Side-chain replacements in a minibinder against MalK

The target was MalK, the bacterial maltose/maltodextrin transport ATP-binding protein.

Target sequence: MQMRTEIRSLHLRLKTTTVYVTHDQIEAMTMADRIVVMRDGHIAQAGAPLDLYDRPANTFVAGFIGSPAMNLIEGVGEGASVAAGGLRLPAMGASEGRKVIYGIRPEHLQLGASAEAPGLDAVVKVVEPTGSETHLVTEAGGREVVAVSRERVAVRPGDRVRLQADPVRAHLFDAGTGERIN

Starting binder sequence: GNEPVHIAIKTASDIDFDKVDFDFEGPISIKEAAKQIAENIRKALAEQDDDDDDDDDDDVIIIFAN

Predicted starting complex, target first:
Amino acid sequence: MQMRTEIRSLHLRLKTTTVYVTHDQIEAMTMADRIVVMRDGHIAQAGAPLDLYDRPANTFVAGFIGSPAMNLIEGVGEGASVAAGGLRLPAMGASEGRKVIYGIRPEHLQLGASAEAPGLDAVVKVVEPTGSETHLVTEAGGREVVAVSRERVAVRPGDRVRLQADPVRAHLFDAGTGERIN
Amino acid sequence: GNEPVHIAIKTASDIDFDKVDFDFEGPISIKEAAKQIAENIRKALAEQDDDDDDDDDDDVIIIFAN
């Protein structure tokens, strides 16, 4: 018994590195110290899980990492915002006149306290409770915008809501290459 | 396929990932990328072991999930 415990303790001292190949994003993001995301035989991004989530290098990784997927909206930079279909999307570093893809994660959009709060006007299309979260599929400026609330929300399809986005949380990508610019 | 594949690296070693080469000439198969990453990790660990008095064996294994 005691010898077996010592043998087990010795095995626990062995330094093992596992290179684990999976299609399961959740599995990879929760277990790994580093992730290499592959697409079509090329590396899309390599880094720590939080780096991929916080600073996706391109729209492919941005659209893939995270659930629901990051909202990606084509627009034109106006310095402190991106103009897109009548929307003004707050962002930092959106160089004037540059064609960009604006990104904001659904969990980084907040429901405003009222329709008079600063933000984006949206109409609720679908309300999907998923247990601890509610996913709101909305339409804003003719585009689909998904938001996630961890609070119970009393909204129904057809309701007008205001969505608020912190410009510090905004991601910007070049419209032509899809590569991160901020 | 058109779905992305993750090569997730989990280690109990004190590896310096800044010394692991993750840049490969493409296109490369998932299997070959995993093998190359494992080899690059082994190389980085071998360089660190020159300073290690511990008798630990560093091992790199590859697992393909279903």

All structures and binding effects described here were predicted by computation, and none was measured.

1. The first candidate carried E3I/I9R/D57L/I63R. Binder I9 had formed backbone hydrogen bonds with target D33 and R34, I63 had rested on target T18 and Y20, and E3 and D57 had made little contact. Predicted binding was worse than that of the starting binder, which remained the working design. The R9 backbone bonded to target M31 instead, and binder V5 and H6 lost their backbone bonds. Disturbed pairing along the binder's first strand probably outweighed the new loop contacts of I3 and L57.

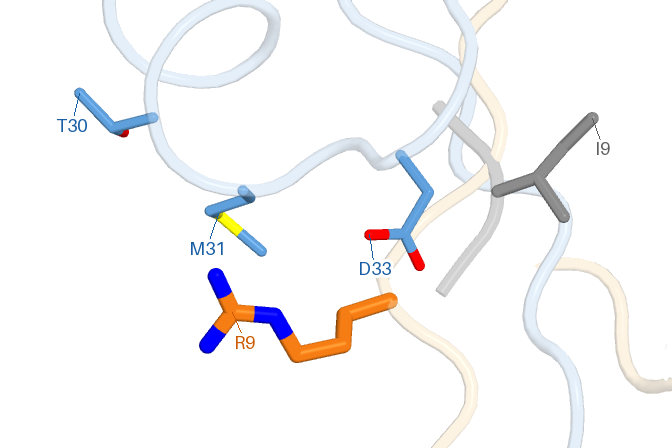
I9R near target M31 and D33, with the old binder laid onto the new pose (old side chain gray, new orange, target residues blue). Throughout, dashed lines are the polar contacts of just the one model drawn; a bond that most other predictions lack is treated as absent in the text.

2. In H6S/G26N, serine replaced a histidine lying against target Q25, A28, I35 and F64, and asparagine a glycine that grazed target G41 and H42. Judged against the working design, the modelled hold on MalK was neither firmer nor looser, and the pair was not kept. S6 lost the packing but retained the backbone bond to target T22, while N26 stayed peripheral. The polar histidine may have gained little from this largely nonpolar pocket.

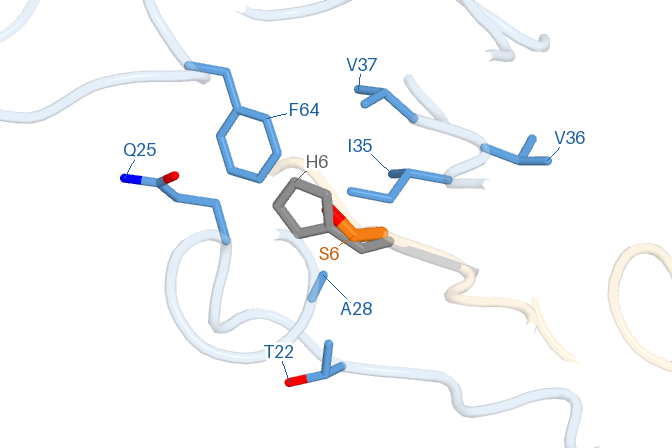
H6S among target T22, Q25, A28, I35 and F64.

3. H6L/A8K/G26V/I61F changed the same two positions along with A8, which faced target A28 and M31, and I61, which lay on target T16 and T18. Its computed affinity was far lower than the working design's. L6 reached target V37, K8 pushed in among target Y20, E27, A28 and A32, and F61 lost target T18. Binder K10 also left target M31. A long, charged side chain in alanine's place was a plausible cause, though it was not tested alone.

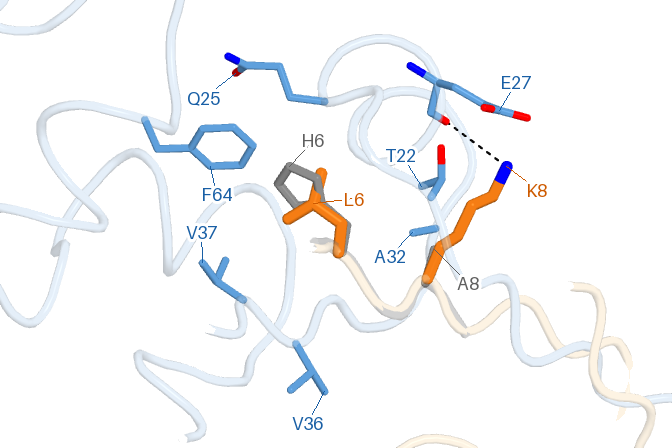
H6L and A8K with target T22, Q25, E27, A32, V37 and F64.

4. I9E/F64K placed charges where binder I9 had leaned on target R34 and binder F64 had covered target V21. The predicted consequence was that binding worsened greatly relative to the working design. No reliable pose emerged, so contacts could not explain the result. Charged groups may have been costly to shield from water on the two binder strands that paired with MalK.

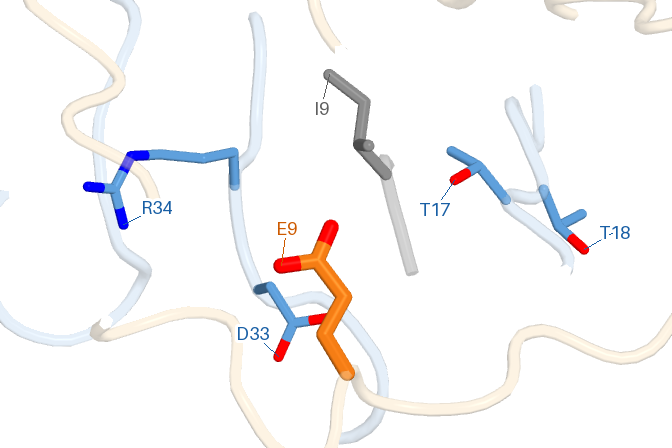
I9E near target T17, T18, D33 and R34, with the variant laid onto the earlier design's pose.

5. H6K/I61T replaced the histidine in the pocket by target A28 and the isoleucine over target T16 and T18. Modelled binding was worse than that of the working design. K6 touched target I65 instead of I35, and T61 kept its backbone bonds but no side-chain packing. A charge in the mostly nonpolar pocket may have been unfavorable, although the two effects could not be separated.

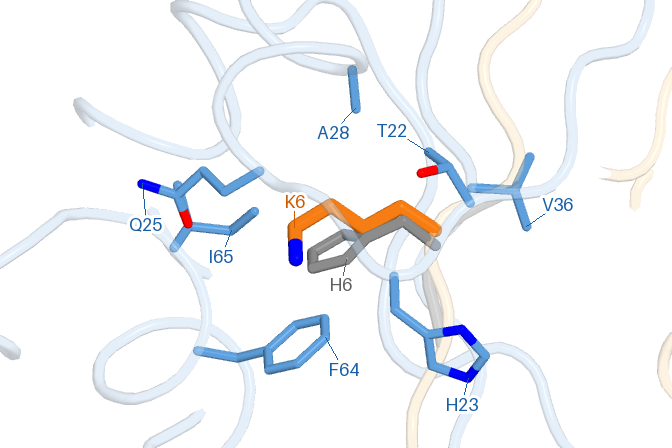
H6K among target Q25, A28, F64 and I65.

6. A8L/F64L put leucines in place of the alanine facing target A28 and M31 and the phenylalanine on target V21. Against the working design, the predicted hold was looser. L64 still met target V21, whereas L8 pressed against target Y20, T22, E27, A28 and A32, and binder K10 again lost target M31. This suggested that bulk at position 8 was a burden even without charge.

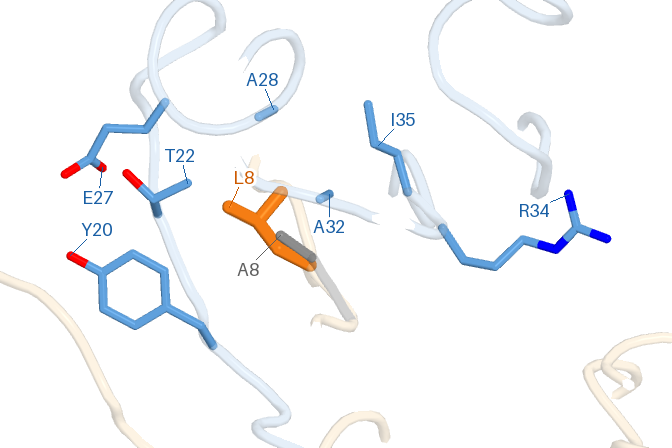
A8L among target Y20, T22, E27, A28 and A32.

7. H6L/I9V exchanged the pocket histidine and shortened the isoleucine beside target R34. Computed affinity was higher, and this candidate became the working design. L6 kept the histidine's partners and added target V37, while V9 preserved the backbone bonds to target D33 and R34 without the side-chain contact. Binder P4 gained a backbone hydrogen bond to target H23. Leucine probably suited the nonpolar pocket better, though valine, which favors strands, may also have contributed.

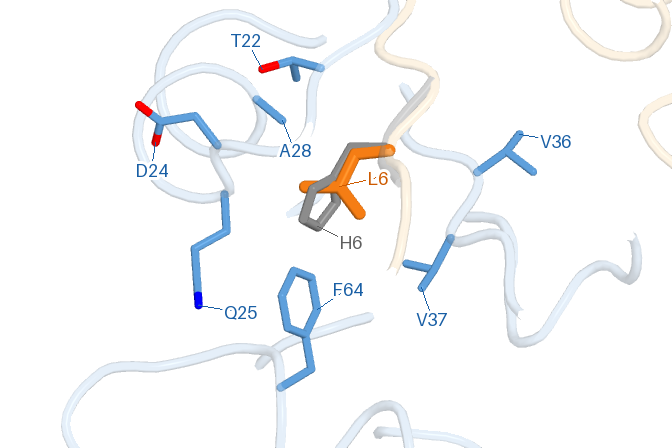
H6L among target T22, Q25, A28, V37 and F64.

8. A8W/G26L/I37Y/V60H enlarged A8, next to target A28, the helix residue I37, on target V19 and V36, and the lightly engaged G26 and V60. The modelled effect was that binding fell far below that of the working design. W8 wedged among target residues including Y20, E27, A28 and I35, while binder L6 lost target A28 and I35 and Y37 lost target V19. Tryptophan seemed to compete with L6 for space, although the other replacements may have added to the loss.

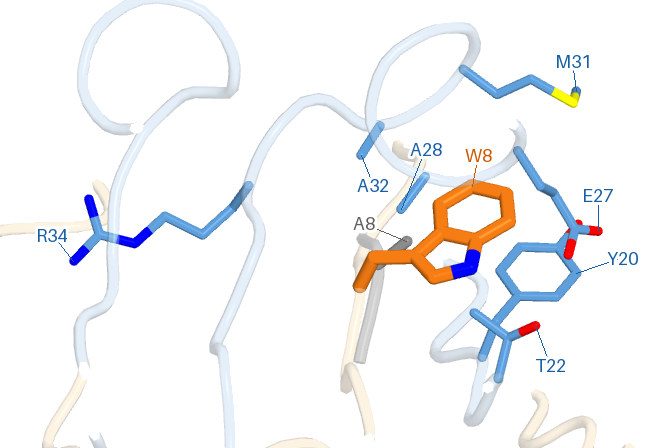
A8W among target Y20, T22, E27, A28, M31 and A32.

9. In T11S/F17Y/D59E/I61Q, the outgoing T11 and D59 had both bonded to target T17, F17 had lain against target D33 and R34, and I61 had covered target T16 and T18. Predicted binding was better than that of the working design, and all four replacements were carried forward. Y17 added a hydrogen bond to target D33 and Q61 one to target T18, both without losing packing. E59 paired its backbone with target K15 as well as T17, and S11 kept the threonine's contacts. Matching these polar surfaces with polar groups probably helped, but no single replacement could be credited.

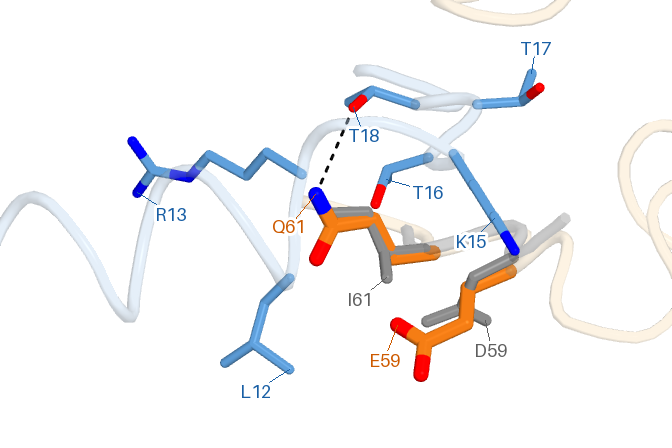
I61Q and D59E along target K15, T16, T17 and T18.

10. S11Q/F24W/I30Y/I63V altered S11, hydrogen-bonded to target T17, F24 and I30, both against target M38, and I63, on target T18 and Y20. Judged against the working design, the computed hold was far looser. W24 and V63 kept their predecessors' partners, but Q11 lost the bond to target T17, binder Y17 separated from target D33, and Y30 moved from target M38 to V21. The larger residues at positions 11 and 30 were therefore the likelier causes.

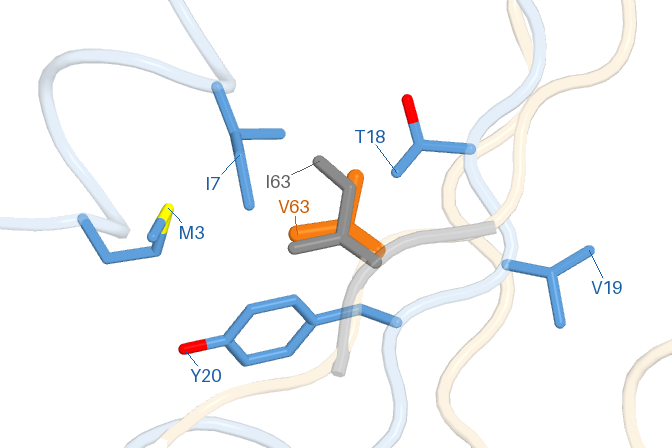
I63V beside target T18, V19 and Y20.

11. Q61N/I63Q changed two residues of the binder's second strand, Q61 on target T16 and T18 and I63 on target T18 and Y20. Expected affinity was similar to that of the working design, which was retained. N61 lost its packing and side-chain hydrogen bond, Q63 packed much as isoleucine had, and their backbone bonds survived. Backbone pairing appeared to matter more here than the exact side chains.

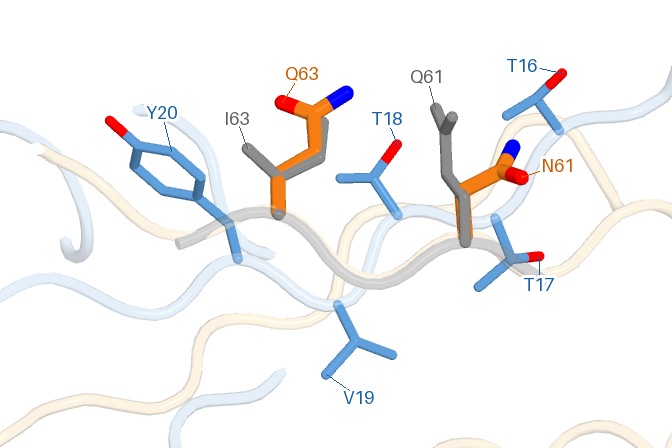
I63Q and Q61N along target T16, T17, T18, V19 and Y20.

12. N2Y/L6P/I7W/A38V replaced the pocket residue L6, whose backbone bonded to target T22, and I7, which lay on target V21 and M38, together with the marginal N2 and A38. The predicted result was that binding worsened sharply from the working design, and the binder could not be placed with confidence. Proline lacks the amide hydrogen used in strand pairing and tryptophan may not have fitted, but there were no dependable contacts to support either idea.

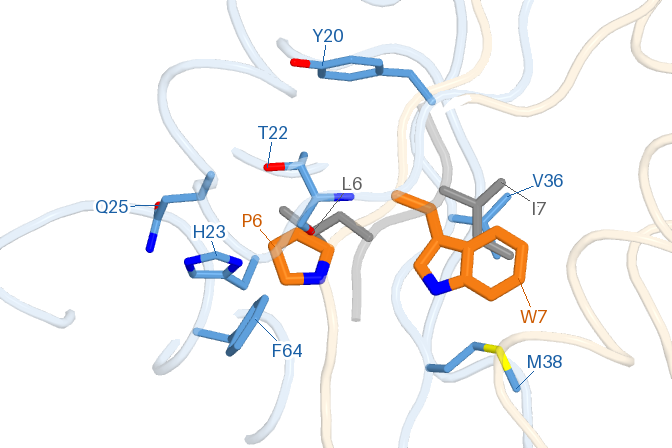
L6P and I7W with target T22, Q25, V36, M38 and F64.

13. V5E/F22W involved V5, whose backbone bonded to target M38, and F22, which rested on target R34 and V36. Modelled binding was on par with that of the working design, and neither replacement was adopted. E5 kept the backbone bond and W22 also reached target A46, but binder I7 lost target M38 and binder I37 lost target V19. Small gains and losses may have cancelled.

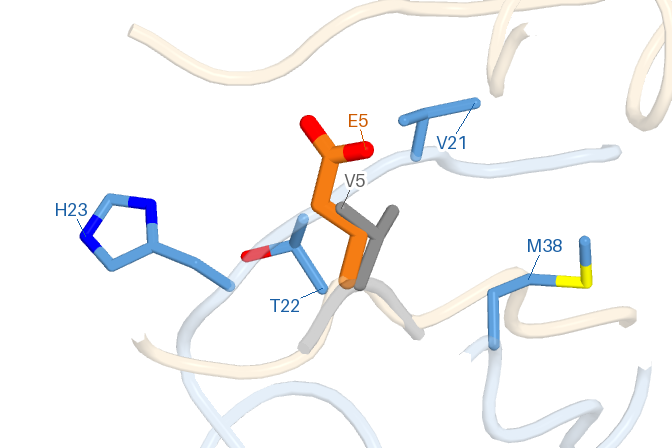
V5E near target V21, T22, H23 and M38.

14. E3H/K10N replaced E3, which brushed target H23, and K10, which lay on target M31 and formed a salt bridge with target D33. The predicted hold was neither firmer nor looser, so the working design stood. H3 remained marginal. N10 gave up the salt bridge but kept its backbone bond to target T18, stayed against target M31 and hydrogen-bonded to that residue's backbone. The charge pair thus seemed replaceable.

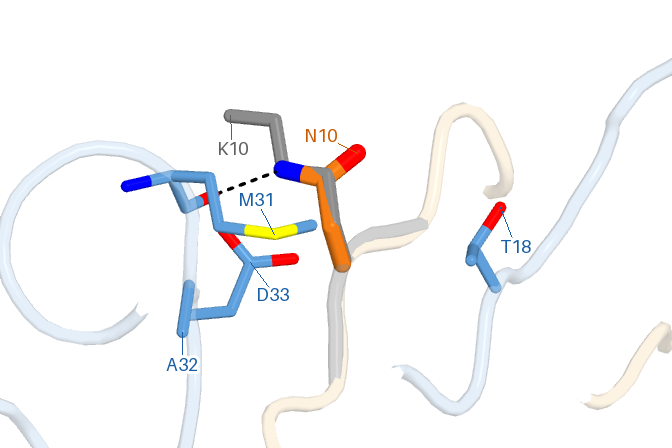
K10N with target T18, M31, A32 and D33.

15. I7M/F64Y changed two binder residues that touched target V21, with I7 also contacting target M38. Computed affinity was similar to that of the working design, which stayed unchanged. M7 retained only the backbone bond to target V36, Y64 still covered target V21, and binder A8 and V9 picked up target M31 and R34, respectively. These neighboring contacts may have offset the lost packing.

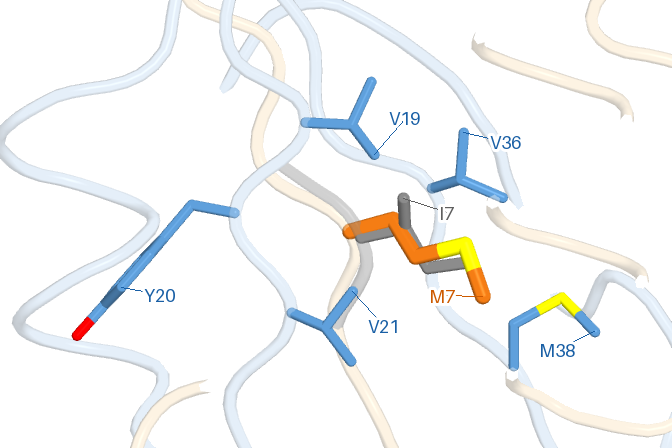
I7M near target V19, V21, V36 and M38.

16. K10R/I62Y exchanged the lysine on target M31 and D33 and an isoleucine that only skimmed target V19. The modelled consequence was that binding dropped far below that of the working design. R10 lost both the salt bridge and the contact with target M31, Y62 pressed on target V19, and binder L6 and A8 both lost target A28. Either larger residue could have shifted the first strand away from the target helix.

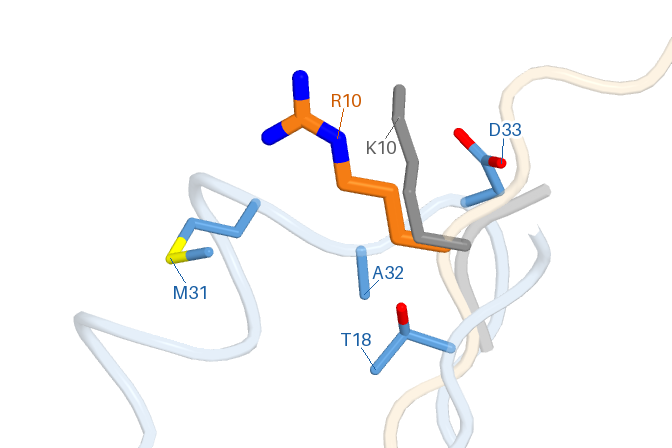
K10R with target T18, M31, A32 and D33.

17. V5A/I15L/D49K/D58Y altered V5, paired with the backbone of target M38, D58, which grazed target K15, and I15 and D49, which had no lasting contact. Predicted binding was on par with that of the working design, and the candidate was set aside. A5 kept the backbone bond, Y58 settled on target K15, L15 brushed target T17 and K49 stayed unengaged. These side chains probably contributed little.

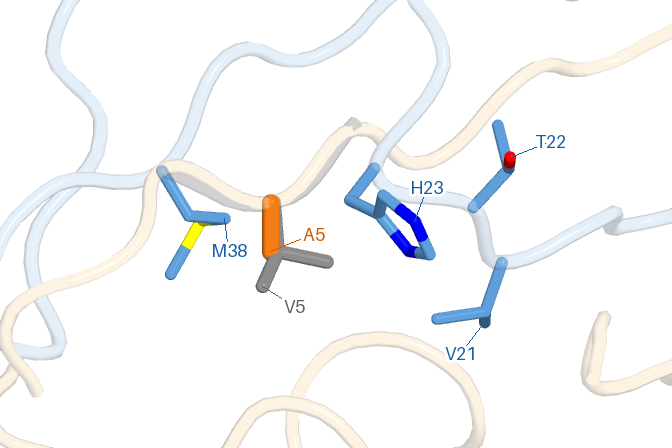
V5A near target V21, T22, H23 and M38.

The best design overall was candidate 9, which carried H6L/I9V/T11S/F17Y/D59E/I61Q relative to the start. It was predicted to bind far better than the starting binder, and its interface was modelled with confidence.

Final binder sequence: GNEPVLIAVKSASDIDYDKVDFDFEGPISIKEAAKQIAENIRKALAEQDDDDDDDDDDEVQIIFAN

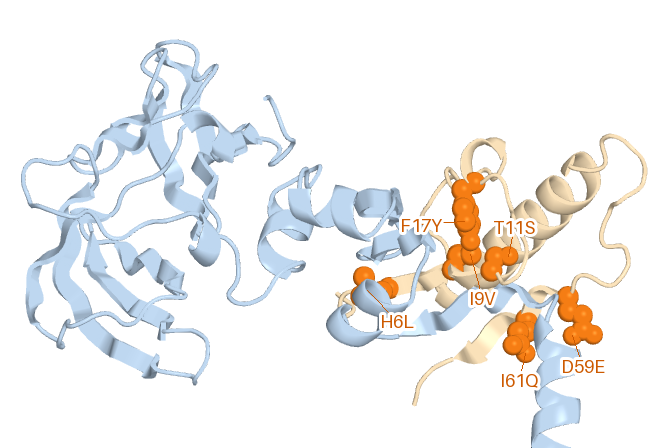
The final complex, with the target pale blue, the binder pale orange and the side chains that differ from the start as orange spheres.

Taken together, the predictions favored a binder that paired its backbone with MalK's strands. Binder residues 5 to 12 ran between target segments T16 to T22 and D33 to M38, and binder residues 59 to 65 followed target K15 to V21. On the first strand, the preferred pattern was leucine at 6, in the pocket of target A28, I35, V37 and F64, alanine at 8, a compact nonpolar residue at 9, lysine or asparagine against target M31 at 10, and a small hydroxyl-bearing residue at 11. Binder Y17 and Q61 supplied hydrogen bonds to target D33 and T18, although the latter bond appeared dispensable. Nonpolar binder residues at 7, 22, 24, 30, 37 and 64 covered target V19, V21, V36 and M38, while position 5 tolerated both a small and an acidic side chain.

The predictions most consistently disfavored larger residues at binder position 8. Candidates with a charge at 9, lysine or proline at 6, added bulk at 11 and 30, or K10R/I62Y also fared poorly. Because every candidate combined replacements, these preferences for individual positions remained inferences.